Shaping a minibinder for holo-ACP synthase

The starting design is a helical minibinder of 88 residues that lays its first two helices across the strands of its target, holo-ACP synthase from Neisseriaceae. All structures and binding effects described here are computed, not measured.

Target sequence: MIYGIGTDLVRIDRIAKMCKSYGGNAVAKKILSRVEALEWPSATNPVTFLAKRFAAKEAFAKAVHTGLRSPVTLRHIGIGHNALGRPEFILEKPLAQWIEEKNIGSIHLSLSDEDNHIIAFVVAEYAK

Starting binder: SEREEIKEELKKDISQIFEIASKMKSKNRAIKFASILYEGFKAVYLADGYEKEFKKFEKEYKKIAKTGDLDKLKKFALKIVEEFFELS

In silico complex, binder last:
């Protein structure tokens, strides 16, 4: 059974502007979880790396009905990739505990990027 | 209700996605960008056990996508949303 659905649209040049204004590492510190921070130095397209993760986290926050409010924060929502290279959520403990308390099970992520835009689509299921 | 609010917000997001897609450099890029909605709703239907209901859309979606007609594709995406919330 569906708990919630969230979508989000991010212009890549919006993230580029932030990186120009504050520095890429400062923007990464704001957006990225611990798992993502380990990957960040190796990103081949740093601006798109950040934009995809920002869009995914906004869509996640909509799908769980809170927006970005503790414990649903940019730092607690991580994105990794499975063996097939598909994106998946990796949640920090405070958020993972909150998700369990809300009876939320699987949370699915799809990402698309074309022509200066990122779209993220998140589906959260009830547990079971 | 919360479900009606989710449906209406999603319809608004779909409209915004297609507005952006309509401004893209090519029909192929626009269709690829918008295809995330079809894949997302496939996952939604399958999660609630409505695989059979979703399969009725597959042939028509592919047909519309092949034409590059974004207005028809938007209407079809909205139809998929409306029918999901009627099932659940």
């Amino acid at each position: 059974m569906i708990y919630g659905i969230g979508t989000d649209l991010v212009r890549i040049d919006r993230i580029a502007k932030m990186c120009k204004s504050y520095g890429g590492n400062a923007v990464a510190k704001k957006i990225l979880s611990r798992v993502e921070a380990l990957e960040w130095p190796s990103a081949t397209n740093p601006v798109t790396f950040l934009a995809k993760r920002f869009a995914a986290k906004e869509a996640f926050a909509k799908a769980v009905h809170t927006g970005l409010r503790s414990p649903v924060t940019l730092r607690h929502i991580g994105i990794g990739h499975n063996a097939l290279g598909r994106p998946e959520f990796i949640l920090e403990k405070p958020l993972a505990q909150w998700i369990e308390e809300k009876n939320i099970g699987s949370i699915h992520l799809s990402l698309s990027d074309e022509d200066n835009h990122i779209i993220a689509f998140v589906v959260a299921e009830y547990a079971k | 209700s919360e479900r009606e609010e989710i449906k209406e917000e999603l319809k608004k997001d779909i409209s915004q996605i297609f507005e952006i897609a309509s401004k893209m450099k090519s029909k192929n890029r626009a269709i690829k960008f918008a295809s995330i909605l079809y894949e997302g709703f496939k996952a939604v239907y399958l999660a609630d056990g409505y695989e059979k209901e979703f399969k009725k859309f597959e042939k028509e979606y592919k047909k519309i996508a092949k034409t590059g007609d974004l207005d028809k594709l938007k209407k079809f995406a909205l139809k998929i949303v409306e029918e999901f919330f009627e099932l659940s």

Binder helix 1 runs along target I5, T7 and L9. Helix 2 stretches from target E114, across I119 and F121, to M1 and I2. Each candidate makes one or two swaps in the reference, the best design so far, and is compared with it.

Binder L37 rests on target F121, and V44 on target I2, I5 and V123. Does a candidate with L37N and V44W bind more tightly than the reference? No, predicted binding is weaker. N37 only grazes F121, and W44 loses V123. A polar amide and a bulky ring may both fit this hydrophobic patch poorly.

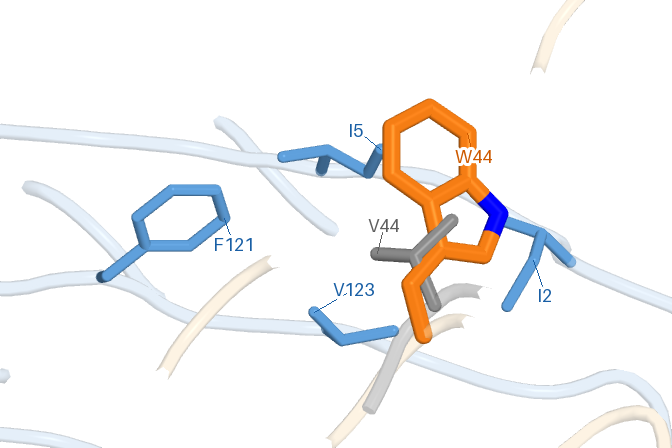
V44W near target I2, I5, F121 and V123, with the old side chain gray, the new one orange and target residues blue. Throughout, dashed lines are the polar contacts of just the one model drawn; the text counts only contacts that most of the models share.

Binder R29 brushes target E114 and D115, while A47 lies against target E125. True or false: R29H with A47R would outperform the reference? False, it is predicted to underperform badly. H29 settles against the two acids and R47 hydrogen-bonds to target H108, but the binder shifts and loosens its hold on target L9 and H117. The new contacts apparently cannot repay that displacement.

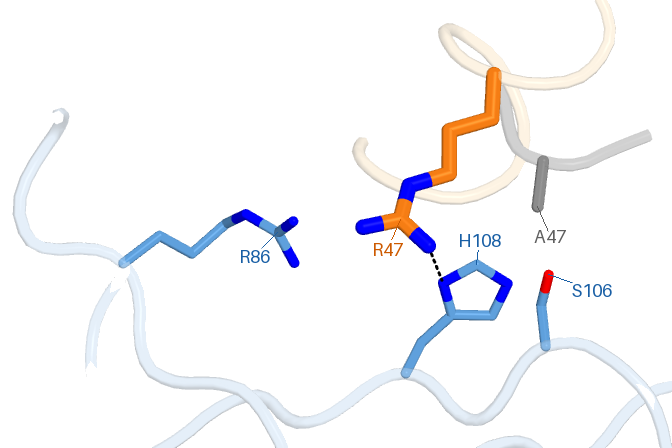
A47R near target R86, S106 and H108, with the two designs overlaid.

Binder I20 and F33 both touch target L9 and H117, and F33 also reaches E114 and I119. Do I20L and F33E together hurt or help? They hurt predicted binding severely, leaving no reliable docked arrangement. The likelier culprit is F33E, which puts an acid on a largely hydrophobic spot beside the acidic E114, though it is not tested alone.

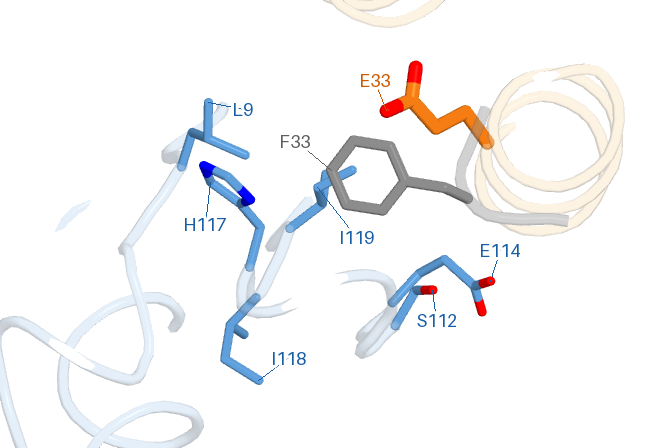
F33E among target L9, E114, H117 and I119.

Binder K32 forms a salt bridge with target E114, and F41 leans on target F121. Does K32R with F41S tend to improve or spoil binding? In the prediction, it seems to do neither. R32 keeps the bridge and adds a backbone hydrogen bond with target S112, while S41 falls out of contact. Both swaps may be harmless, or a gain may cancel a loss.

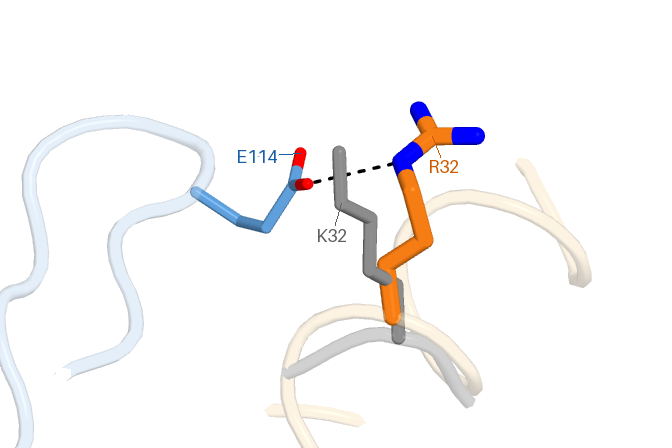
K32R beside target E114.

Binder E2 just reaches target H65, and F84 skims target I2. What happens to binding with E2R and F84L? It is predicted to go up, and this candidate becomes the reference. Neither new residue holds a lasting contact, but binder E9 gains a salt bridge with target K62. Any benefit is probably indirect and cannot be assigned to either swap.

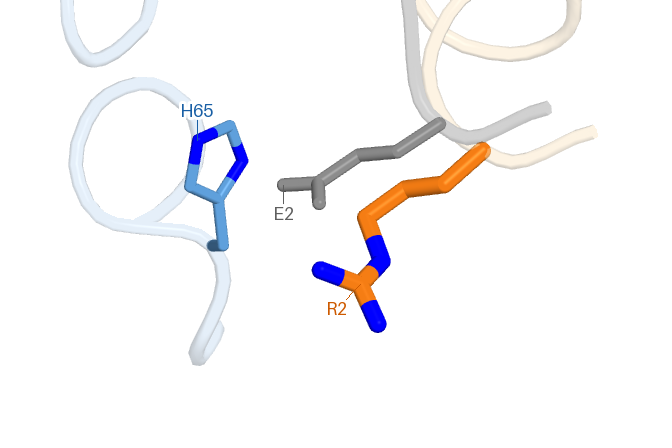
E2R near target H65.

Binder L37 lies on target F121, and E39 is at the fringe of target S110. How is binding affected by L37V with E39F? Very negatively, by the prediction. Both new side chains only graze those partners, the binder shifts, and the bridge to target K62 breaks. Valine, like asparagine earlier, may lack leucine's fit against F121, though both come with a second swap.

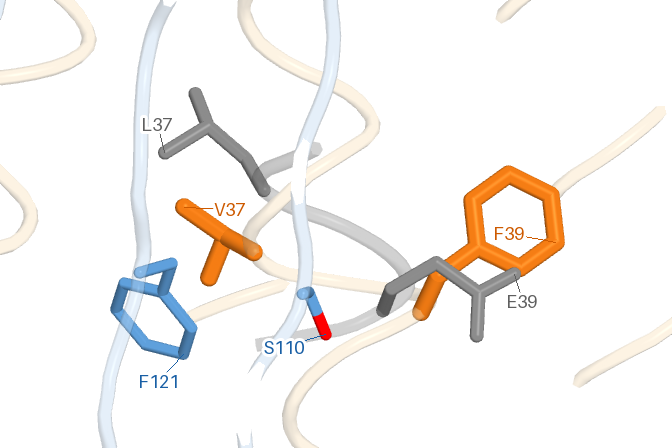
L37V and E39F near target S110 and F121.

Binder I36 nestles against target S110, L111, S112, I119 and F121. Does the I36M candidate bind more tightly than the reference? No, its computed binding is weaker. Methionine keeps S112 and I119 but trades the rest for target D113 and E114. Compact, branched isoleucine seems to fill this site better than a flexible chain pointing toward acids.

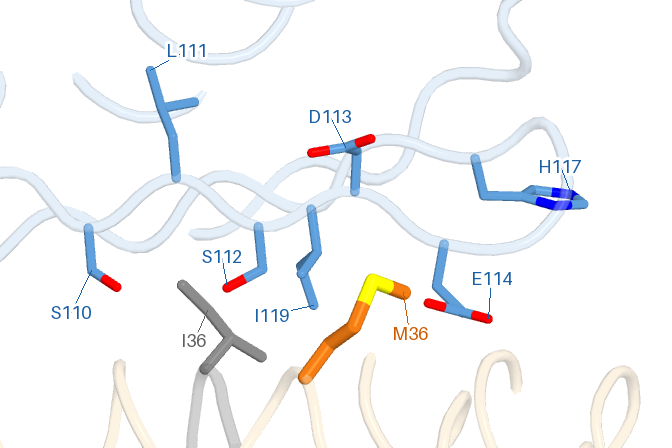
I36M beside target S110 through E114 and I119.

Binder L10 touches target F121. True or false: L10F would outperform the reference? False, it is expected to underperform. The ring keeps F121 and adds target I5, but the bridge to target K62 disappears and binder A43 leaves target V123. The extra bulk may nudge both helices out of place.

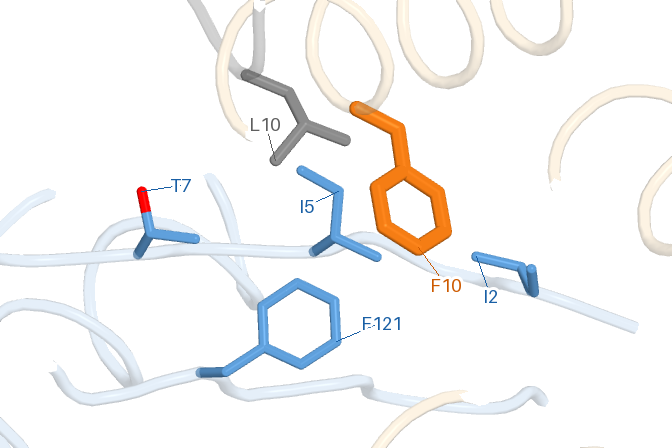
L10F near target I5, T7 and F121.

Binder E9 supplies the salt bridge to target K62, and A47 sits against target E125. Do E9A and A47W hurt or help? They hurt predicted binding greatly. W47 spreads over target S106, H108, E125 and K128, yet the bridge is gone, A43 leaves target V123, and binder D48 lies near the like-charged E125. Lost charge pairing, crowding or both could be responsible.

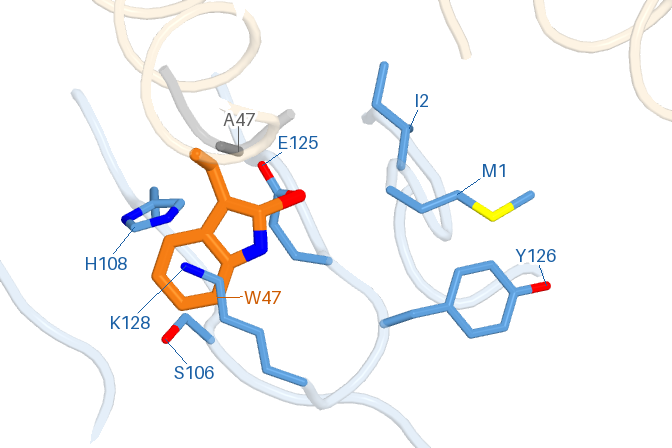
A47W near target S106, H108, E125 and K128.

Binder F33 contacts target E114, H117 and I119, next to I36 on target S110 through S112, I119 and F121. Does F33K with I36T tend to improve or spoil binding? It is predicted to spoil it badly, and no trustworthy placement emerges. Lysine might seem a match for E114, but both swaps strip hydrophobic cover from I119, a plausible cause.

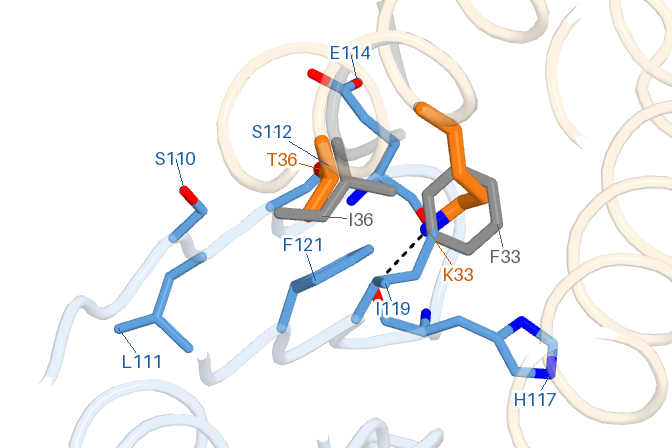
F33K and I36T near target S112, E114, H117, I119 and F121.

Binder I17 rests on target I119, while D48 touches target I2 and hydrogen-bonds to the backbone of target M1 and I2. What happens to binding with I17R and D48E? It likely drops steeply, as the prediction finds no dependable docking. Arginine would bring a long, charged side chain onto a hydrophobic strand, but this pair alone cannot settle the cause.

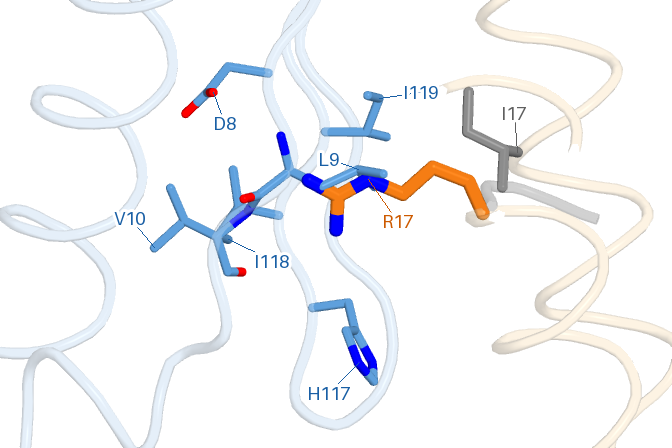
I17R near target L9, H117 and I119, with the candidate overlaid on the earlier design.

Binder D13 hydrogen-bonds to target T7, and A43 fits against target H108 and V123. How is binding affected by D13Q with A43G? The predicted effect is strongly negative. Q13 bonds to T7 and its backbone, but G43 loses V123 and nearly loses H108, and the bridge to target K62 breaks. Removing alanine's methyl may leave a gap and loosen the helix, though glutamine could share the blame.

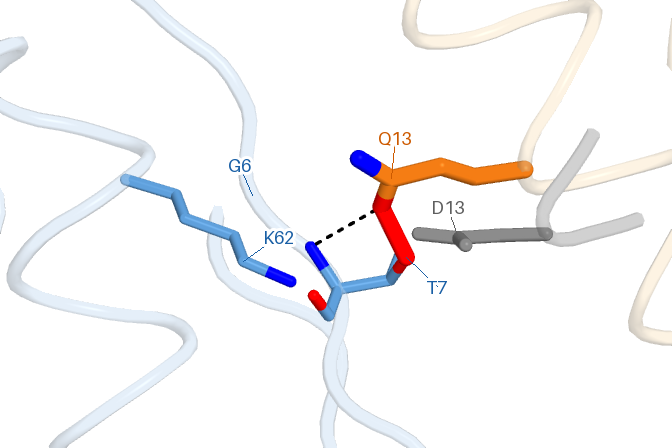
D13Q near target G6, T7 and K62.

Binder D48 holds the backbone of target M1 and I2. Does D48E on its own bind more tightly than the reference? Yes, it is predicted to, and it becomes the reference. E48 keeps the hydrogen bond to I2 and lies against both residues, so its extra length may suit the start of the target chain. This also points to I17R as the cause of the earlier pair's loss.

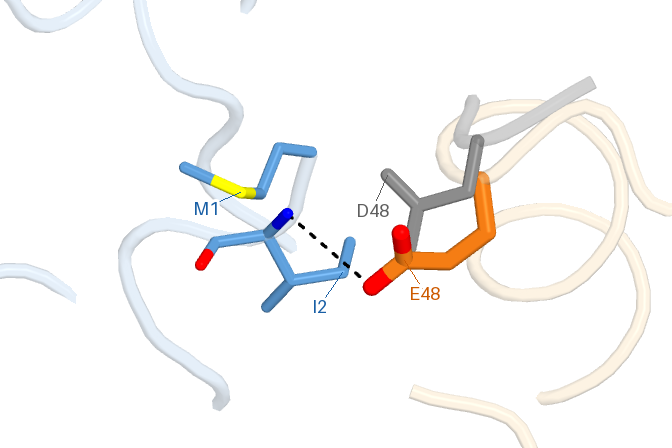
D48E beside target M1 and I2.

In this reference, binder I36 still sits on target S110 through S112, I119 and F121. True or false: I36M would outperform it now that E48 is present? False, it is predicted to fall far short. Methionine again turns toward target D113 and E114 and abandons F121, supporting the idea that shape matters here as well as hydrophobicity.

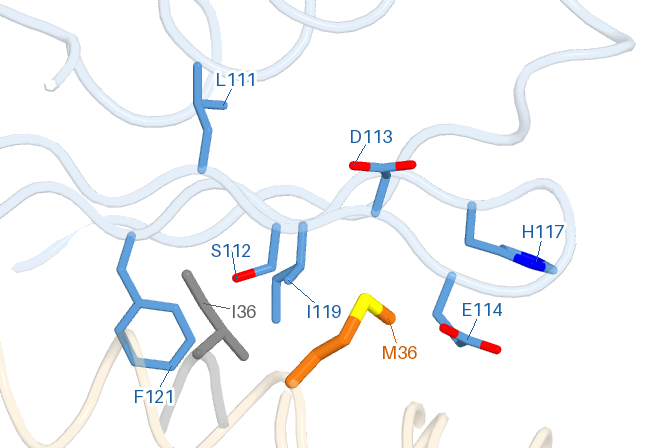
I36M near target L111 through E114, I119 and F121.

Binder M24, in the loop after helix 1, touches target E114. Does M24F hurt or help? It hurts, according to the prediction. F24 keeps E114 and adds target D115, so the contacts do not explain the decline. A rigid aromatic ring may simply be a poor partner for these acids.

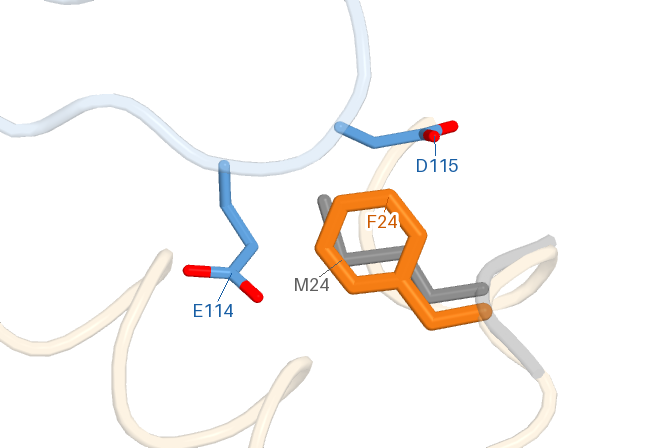
M24F beside target E114 and D115.

Binder G40 lies just short of target S110, F121 and V123. Does G40A tend to improve or spoil binding? It is predicted to spoil it by a wide margin. The methyl meets F121, while binder I20 loses target L9 and K32 stops resting on target E114. Although alanine usually suits a helix, here it may act as a wedge where glycine allows a close approach.

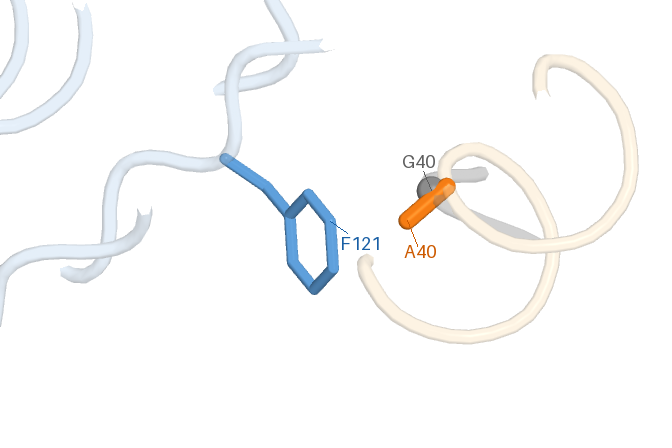
G40A facing target F121.

Binder Q16 touches target L9, whereas L87 in helix 4 has no regular partner on the target. What happens to binding with Q16H and L87F? It is predicted to rise, and both swaps are kept. Neither new residue makes a persistent contact, but binder M24 and K25 now meet target D115, with K25 forming a backbone hydrogen bond. The loop may be better seated, though why is unclear.

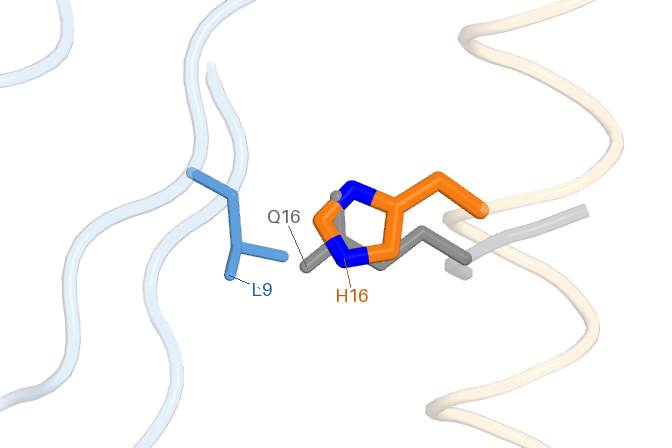
Q16H near target L9.

That candidate is the best overall. It carries E2R, Q16H, D48E, F84L and L87F, and is predicted to bind far better than the start, with a confidently modelled interface.

Final binder: SRREEIKEELKKDISHIFEIASKMKSKNRAIKFASILYEGFKAVYLAEGYEKEFKKFEKEYKKIAKTGDLDKLKKFALKIVEELFEFS

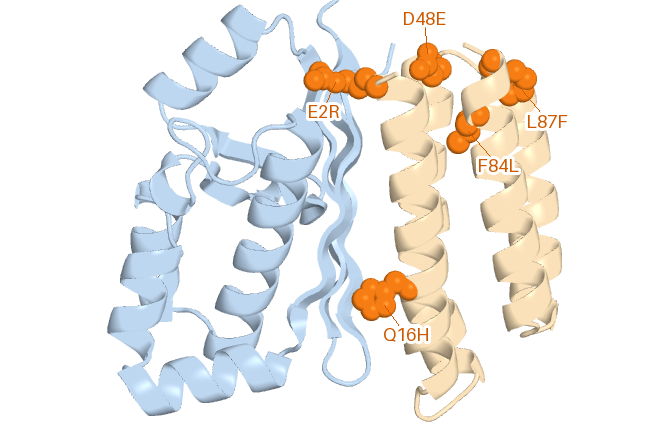
The final complex, with the target pale blue, the binder pale orange and side chains that differ from the start as orange spheres.

What does this target want from a binder? The predictions favor close-fitting hydrophobic side chains over target I5, L9, I119, F121 and V123: binder L10, I17, I20, F33, I36, L37 and V44. They favor glycine at binder position 40 and, less certainly because the evidence comes from paired swaps, alanine at 43 and 47.

Polar contacts belong around that core. In the final model, binder D13 bonds to target T7, E48 to the backbone of target I2, and K25 to target D115, while R29 forms salt bridges with target E114 and D115.

The predictions discourage charge at binder positions 17 and 33, methionine at 36, phenylalanine at 10 or 24, and even a methyl at 40. Added contacts often accompany weaker predicted binding, and the gains come from swaps at or beyond the rim that leave the core residues unchanged.